# Antibody variants against small ubiquitin-related modifier

Target, small ubiquitin-related modifier: MRSMTAEGGRNEEGVKTENNDHINLKVAGQDGSVVQFKIKRHTPLSKLMKAYCERQGLSMRQIRFRFDGQPINETDTPAQLEMEDEDTIDVFQQQTGGVY

Starting antibody Fv, numbered sequentially along each chain: VH: QVQLVQSGAEVKKPGASVKVSCKASGYTFTDHRMHWVRQAPGQGLEWMGRIVPRNGDAKYAPRLQDRVTMTRDTSTSTVYMELSSLRSEDTAVYYCARQEPGGGFDYWGQGTTVTVSS VL: DVVMTQSPLSLPVTLGQPASISCKSSQSLQYSGGGYLLHWFQQRPGQSPRRLIYKASNRSSGVPDRFSGSGSGTDFTLKISRVEAEDVGVYYCMQNFQSPRTFGQGTRLEIK

A model of the two together, with the target as the first chain:
Amino acid sequence: MRSMTAEGGRNEEGVKTENNDHINLKVAGQDGSVVQFKIKRHTPLSKLMKAYCERQGLSMRQIRFRFDGQPINETDTPAQLEMEDEDTIDVFQQQTGGVY
Amino acid sequence: QVQLVQSGAEVKKPGASVKVSCKASGYTFTDHRMHWVRQAPGQGLEWMGRIVPRNGDAKYAPRLQDRVTMTRDTSTSTVYMELSSLRSEDTAVYYCARQEPGGGFDYWGQGTTVTVSS
Amino acid sequence: DVVMTQSPLSLPVTLGQPASISCKSSQSLQYSGGGYLLHWFQQRPGQSPRRLIYKASNRSSGVPDRFSGSGSGTDFTLKISRVEAEDVGVYYCMQNFQSPRTFGQGTRLEIK
């Protein structure tokens, strides 16, 4: 809980961090929406992804999260990926091959 | 094969500007940040800044912030670094370097020599 | 800015002998969880730098296993277990813990 907070709304400016413990990240949907999160640099990004899904009413199975085009692993942290304040995580629809 | 191919050497006078290009190939251009690093003759490496190709966002070293501009063209997979108000101490080899998330700079361009002399 | 200090600045080594290069940061590079955003690069004469070690201890693909990195906090070390002729060049450490990214001054390795 204390490792992450979410601020809703499209294109909303995040809170600037004052130390190395926290970082502001944007989660951008394909529809142009942006949800901003404040997260500790060492917290697994899976917590952010779960919070995003809960806030948006989405299932983790429906979407994929990418940073600089690369999939985010469950145990990756902002520090491990060398993320910077105000960086963007992109959300994509899960590719399904189902056609009947 | 990942390749970063930079533009050719430049000779400039003090007060001029220089624009160095770095063309990327062998990977998805928008998937990696690009950095610029320079090296004055006989000296070490100095980080200048980086650009995010997906959206064009750039951040610069504070020492250079007033004089450096980084841009990109996604249609040609090319990043550019422009340094203005050139001084003799800007004489250096300029490198572009690709960021691997969490891994630093995994590929480097061949370098572009910029000479500033009157 | 985080200051990176390398020693020695010049390192003459006999072929086949080990070499050790120190890199010290002006503040801890440790994020919670024990990782370090410290990378090592090699620059051979007349060439661009290339990555050797990332995150203090991970060897890049294609780098011989005679190269290893270690360290914690503010003190990091690059070791070459048996120096070969192709190892001649300048070695740099770099931190990416805090903006701006900063390099050590470089250590010139030469065969004596």

Each effect rests on how a structure prediction model scores the interface, so structures and outcomes alike are computed, not measured.

## Trial 1: heavy-chain T30G

Heavy-chain T30G comes out about level with the starting design in the prediction. This CDR-H1 threonine has no stable target contact, and glycine only grazes target D68. Elsewhere, gains and losses may cancel: heavy-chain Q99, for example, picks up a hydrogen bond to target E82, while heavy-chain R54 loses its salt bridge to target D90. The start remains the parent sequence.

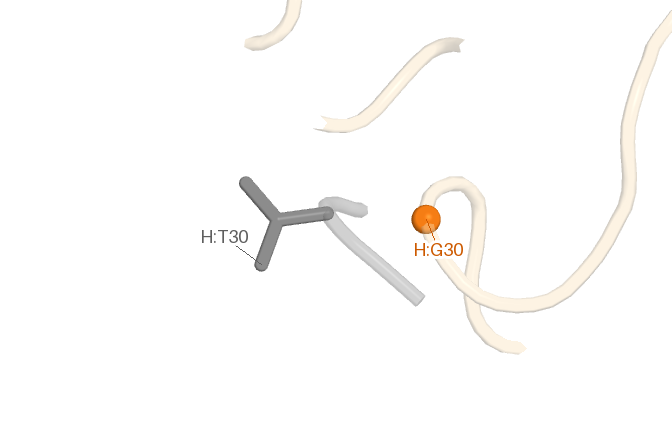
Heavy-chain T30G, with the old side chain gray and the new one orange; target residues, blue in other close-ups, are too distant to appear. Throughout, dashed lines are the polar contacts of just the one model drawn; the text goes by what most predictions agree on, which may be fewer bonds.

## Trial 2: heavy-chain N55Y

The heavy-chain N55Y variant is predicted to bind far more tightly. In CDR-H2, asparagine makes no lasting contact, whereas tyrosine lies against the target's strand residues T88 and D90 and hydrogen-bonds to D90. A large ring with a polar tip probably suits this spot because it supplies both packing and a partner for the carboxylate. The change enters the parent sequence.

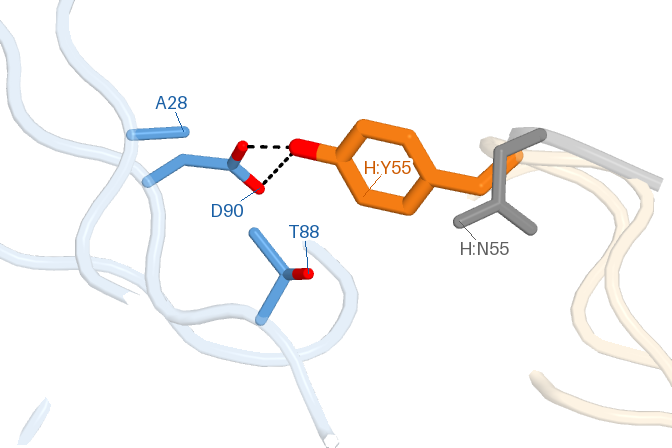
Heavy-chain N55Y with target A28, T88 and D90.

## Trial 3: heavy-chain V52T + Y55E

Heavy-chain V52T + Y55E falls far behind in the prediction and is dropped. Threonine at position 52 skims target D68 much as valine does, but glutamate at 55 loses the tyrosine's hold on target T88 and D90. That loss, perhaps compounded by repulsion from D90, is the likelier cause, although neither change is tested alone.

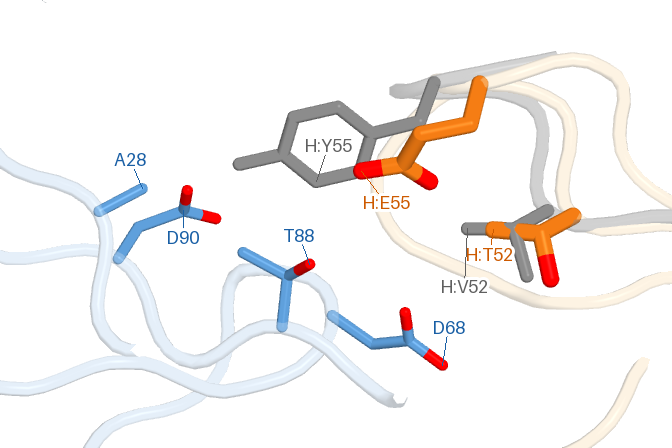
Heavy-chain V52T + Y55E with target A28, D68, T88 and D90.

## Trial 4: heavy-chain R54K

Heavy-chain R54K is computed to be roughly neutral. Lysine preserves this CDR-H2 position's salt bridge to target D90, though neighboring heavy-chain Y55 no longer rests against that aspartate. Either positive side chain appears adequate, and the parent sequence keeps arginine.

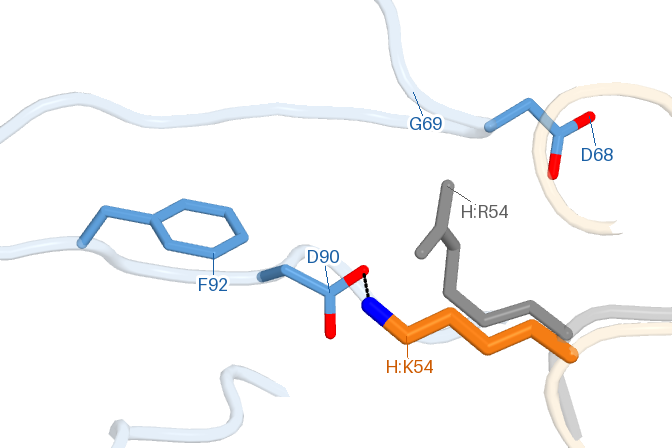
Heavy-chain R54K with target D68, G69, D90 and F92.

## Trial 5: heavy-chain P101I

Heavy-chain P101I is expected to enhance affinity. The CDR-H3 proline only brushes target L81 and E82, while isoleucine settles against target F67 and L81. Covering these hydrophobic loop residues with a branched, nonpolar side chain plausibly outweighs the accompanying loss of a hydrogen bond between light-chain H39 and target E82. The change is carried forward.

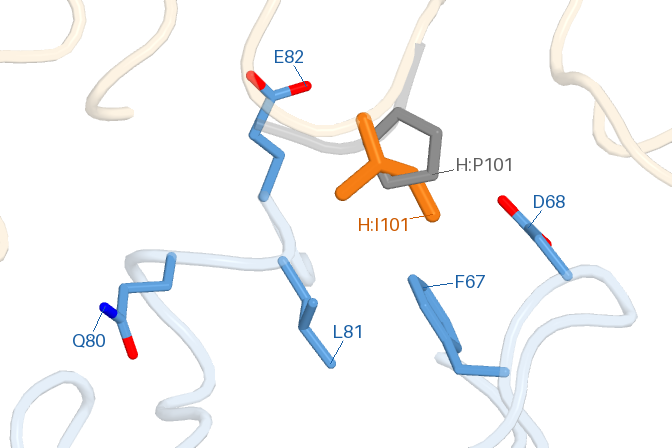
Heavy-chain P101I with target F67, D68, Q80, L81 and E82.

## Trial 6: heavy-chain Y55D + light-chain Y31W

Together, heavy-chain Y55D + light-chain Y31W are expected to reduce affinity sharply. Aspartate gives up the contacts with target T88 and D90, and the bridge from heavy-chain R54 to D90 also disappears. In CDR-L1, Y31 lies against the target's helical A79 and Q80 and makes a backbone hydrogen bond to target H42, while the bulkier tryptophan hardly reaches H42. Both sites deteriorate, so the blame cannot be apportioned. Both tyrosines stay.

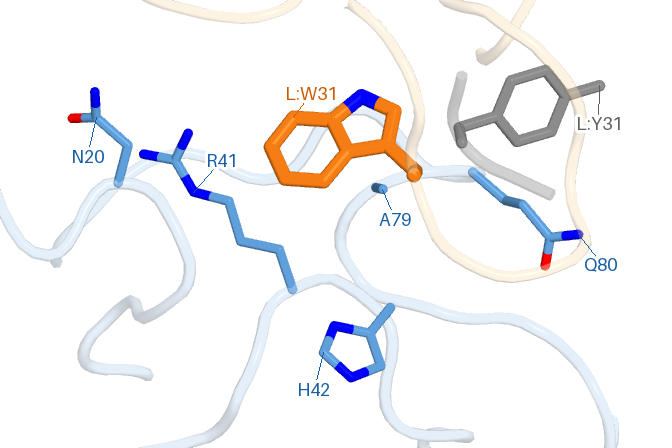
Light-chain Y31W with target N20, R41, H42, A79 and Q80.

## Trial 7: heavy-chain R50K

Heavy-chain R50K is computed to be unfavorable and is not kept. This CDR-H2 arginine forms salt bridges with target E84 and D87. Lysine retains the D87 bridge but merely leans on E84, and heavy-chain R33 loses its own E84 bridge despite gaining hydrogen bonds to the target backbone. Arginine's broad guanidinium group probably spans neighboring carboxylates better than lysine's compact amine.

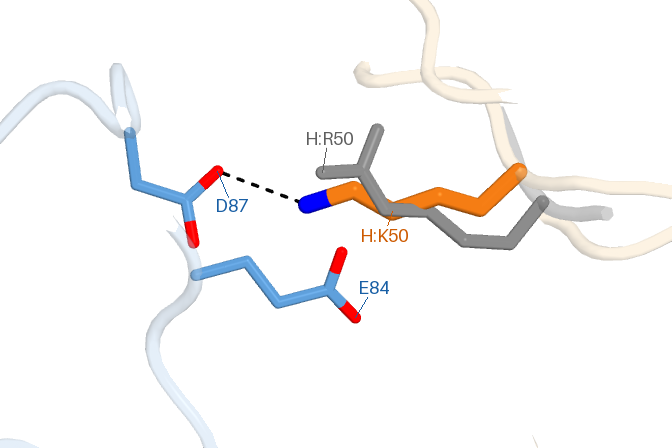
Heavy-chain R50K with target E84 and D87.

## Trial 8: heavy-chain R33T + light-chain F97Q

With heavy-chain R33T + light-chain F97Q, the antibody is predicted to bind much more weakly. R33, in CDR-H1, rests on target F67 and D68 and pairs its charge with D68, E84 and D87. Short, neutral threonine offers only hydrogen bonding to D68. Light-chain position 97, in CDR-L3, makes glancing contact before and after, so the missing arginine is the more plausible cause, though it is not isolated. The parent sequence stands.

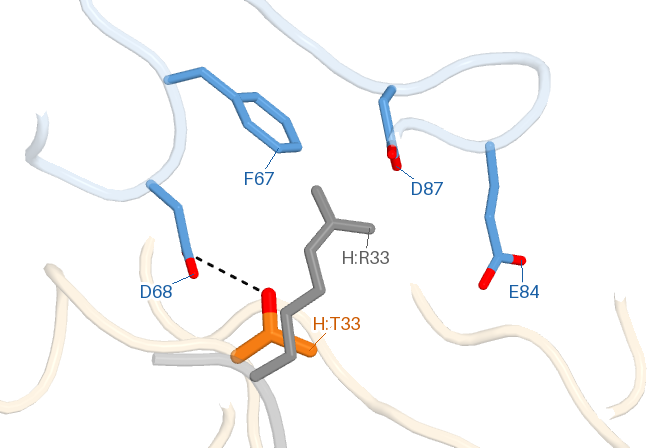
Heavy-chain R33T with target F67, D68, E84 and D87.

## Trial 9: light-chain Q30R

Light-chain Q30R leaves predicted binding about the same. Neither side chain at this CDR-L1 position engages the target consistently, which suggests that extra positive charge does little without an acidic partner in reach. Glutamine is retained.

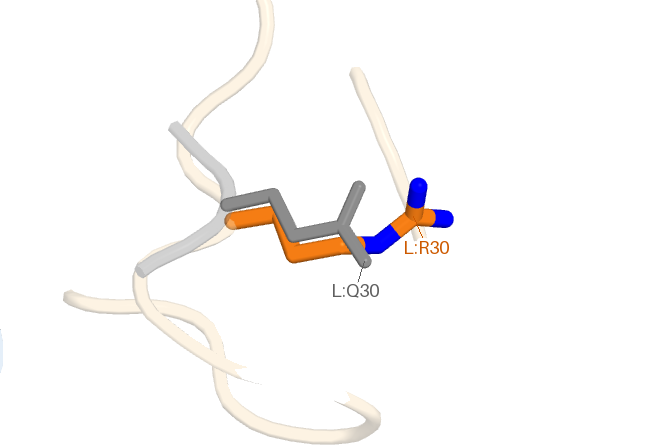
Light-chain Q30R, with no target residue near enough to draw.

## Trial 10: light-chain G33D + N96S

Light-chain G33D + N96S comes out ahead in the prediction. Position 33 in CDR-L1 has no persistent target contact as either residue, and serine at 96 in CDR-L3 hydrogen-bonds to target E82 just as asparagine does. The contacts do not explain the gain, and neither change can be credited alone. Both join the parent sequence.

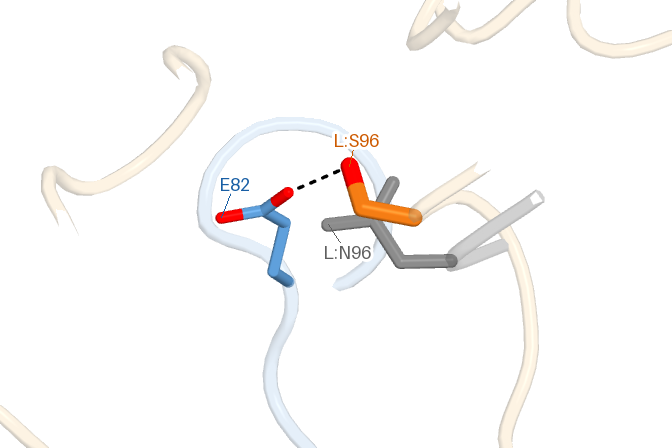
Light-chain N96S with target E82.

## Trial 11: light-chain F97L

Light-chain F97L is expected neither to help nor to hurt. In the current parent sequence, phenylalanine sits against target H42 and makes a backbone hydrogen bond to target R41. Leucine keeps the bond and loses the packing, implying that the ring adds little. The change is not adopted.

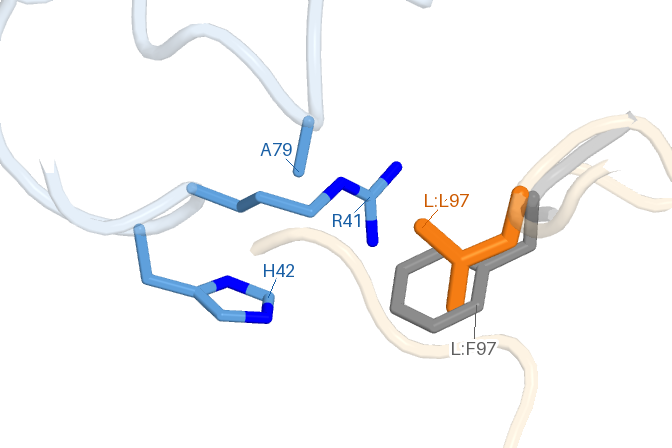
Light-chain F97L with target R41, H42 and A79.

## Trial 12: heavy-chain G103A

For heavy-chain G103A, the computed effect is negligible. The CDR-H3 glycine has no regular target contact, and alanine, larger by a methyl group, just reaches target E82. Heavy-chain I101 also gains contact with target Q70, without evident benefit. Glycine stays.

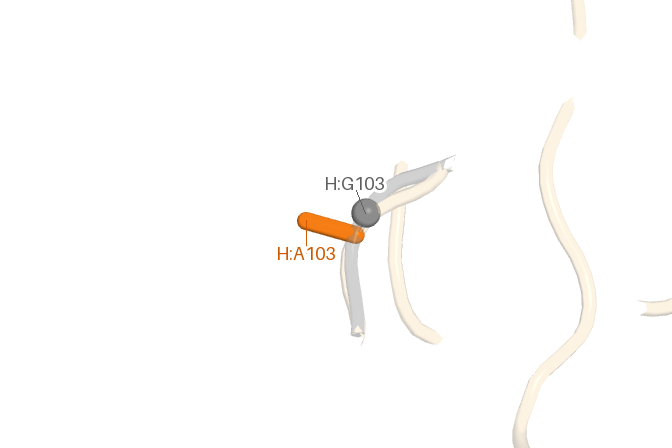
Heavy-chain G103A, with no target residue close enough to show.

## Trial 13: heavy-chain R33F + R54T

Heavy-chain R33F + R54T is expected to hurt greatly and is set aside. Phenylalanine maintains packing against target F67 and D68 and makes a backbone hydrogen bond to D68, but cannot form arginine's salt bridges to D68, E84 and D87. Threonine at 54 likewise forfeits the bridge to target D90. The separate costs are unknown, but the pair suggests that packing cannot replace charge pairing on this acidic surface.

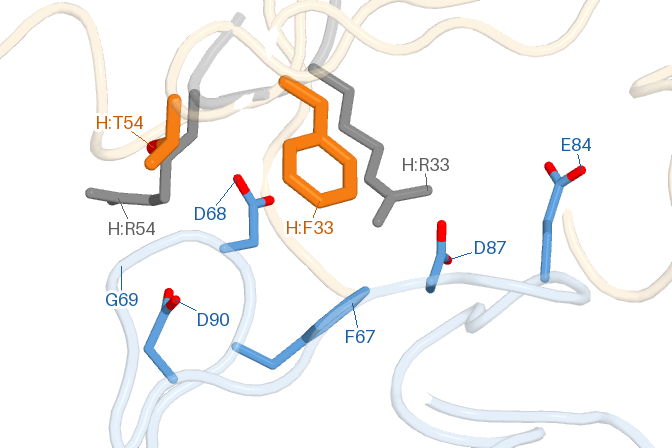
Heavy-chain R33F + R54T with target F67, D68, G69, E84, D87 and D90.

## Trial 14: light-chain N58T + S60A

Light-chain N58T + S60A roughly ties with the parent sequence in the prediction. Both CDR-L2 positions lack sustained target contact before and after, so there is apparently little to gain or lose. Neither change is kept.

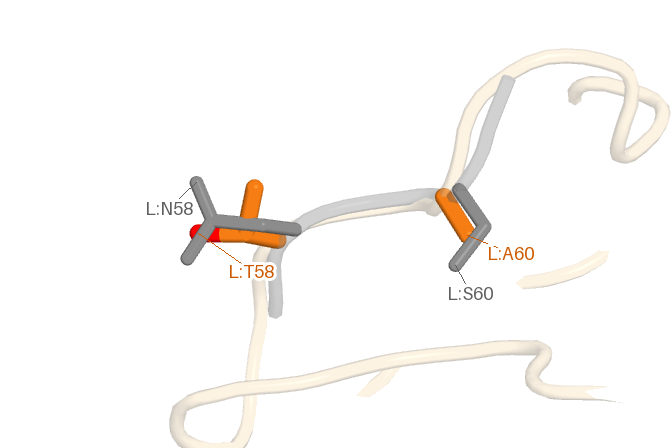
Light-chain N58T + S60A, with the target too distant to draw.

## Trial 15: light-chain N58T

On its own, light-chain N58T is computed to make little difference. Threonine, like asparagine, finds no steady partner on the target. This argues against opposing effects having canceled in the previous trial. The parent sequence is unchanged.

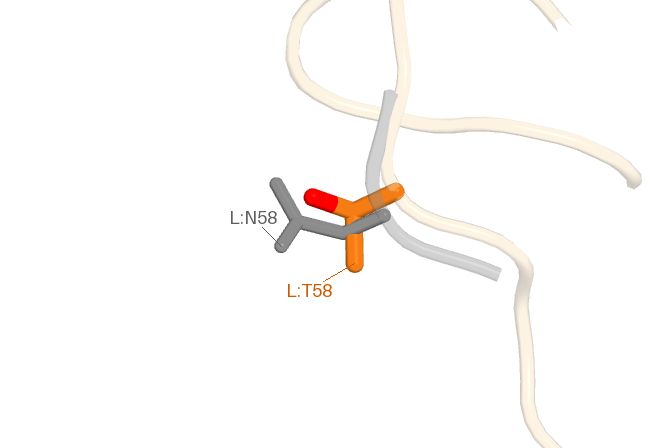
Light-chain N58T, with no target residue close enough to appear.

## The resulting design and what the target favors

The best design carries heavy-chain N55Y + P101I and light-chain G33D + N96S, and is predicted to bind far more tightly than the start. Its interface is modelled with confidence, although real binding is untested.

Final sequence: VH: QVQLVQSGAEVKKPGASVKVSCKASGYTFTDHRMHWVRQAPGQGLEWMGRIVPRYGDAKYAPRLQDRVTMTRDTSTSTVYMELSSLRSEDTAVYYCARQEIGGGFDYWGQGTTVTVSS VL: DVVMTQSPLSLPVTLGQPASISCKSSQSLQYSDGGYLLHWFQQRPGQSPRRLIYKASNRSSGVPDRFSGSGSGTDFTLKISRVEAEDVGVYYCMQSFQSPRTFGQGTRLEIK

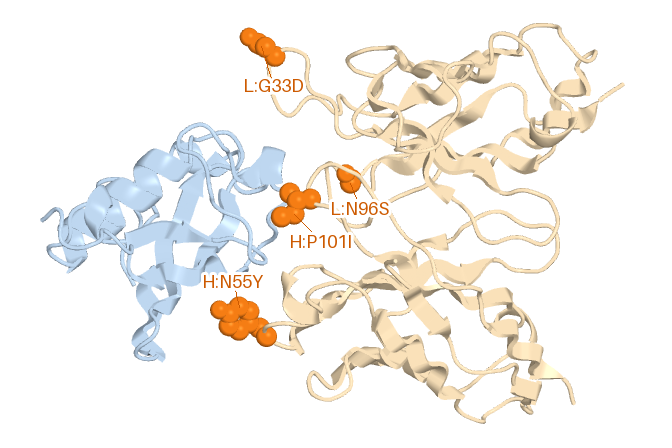
The final complex, with the target pale blue, the antibody pale orange and the side chains that differ from the start as orange spheres.

The predictions favor positive side chains placed directly against the target's acidic residues. Heavy-chain R33 meets target D68, E84 and D87, heavy-chain R50 shares E84 and D87, and light-chain R101 also pairs with E84. Arginine is preferred over lysine at heavy-chain 50, while either serves at heavy-chain 54, opposite target D90.

Around these charges, the predictions favor close packing: tyrosine at heavy-chain 55 against target T88 and D90, and hydrophobic isoleucine at heavy-chain 101 against target F67 and L81. Light-chain Y31 covers target A79 and Q80, and target E82 takes hydrogen bonds from heavy-chain Q99, the backbone of heavy-chain G102 and light-chain S96. That serine and light-chain D33 are supported only as a pair.

The models argue against an acidic residue at heavy-chain 55 or an uncharged one at heavy-chain 33. They also cast doubt on threonine at heavy-chain 54 and tryptophan at light-chain 31, though all of these cautions come from paired changes. Little is expected from the substitutions tried at light-chain 30, 58 and 60, which do not engage the target.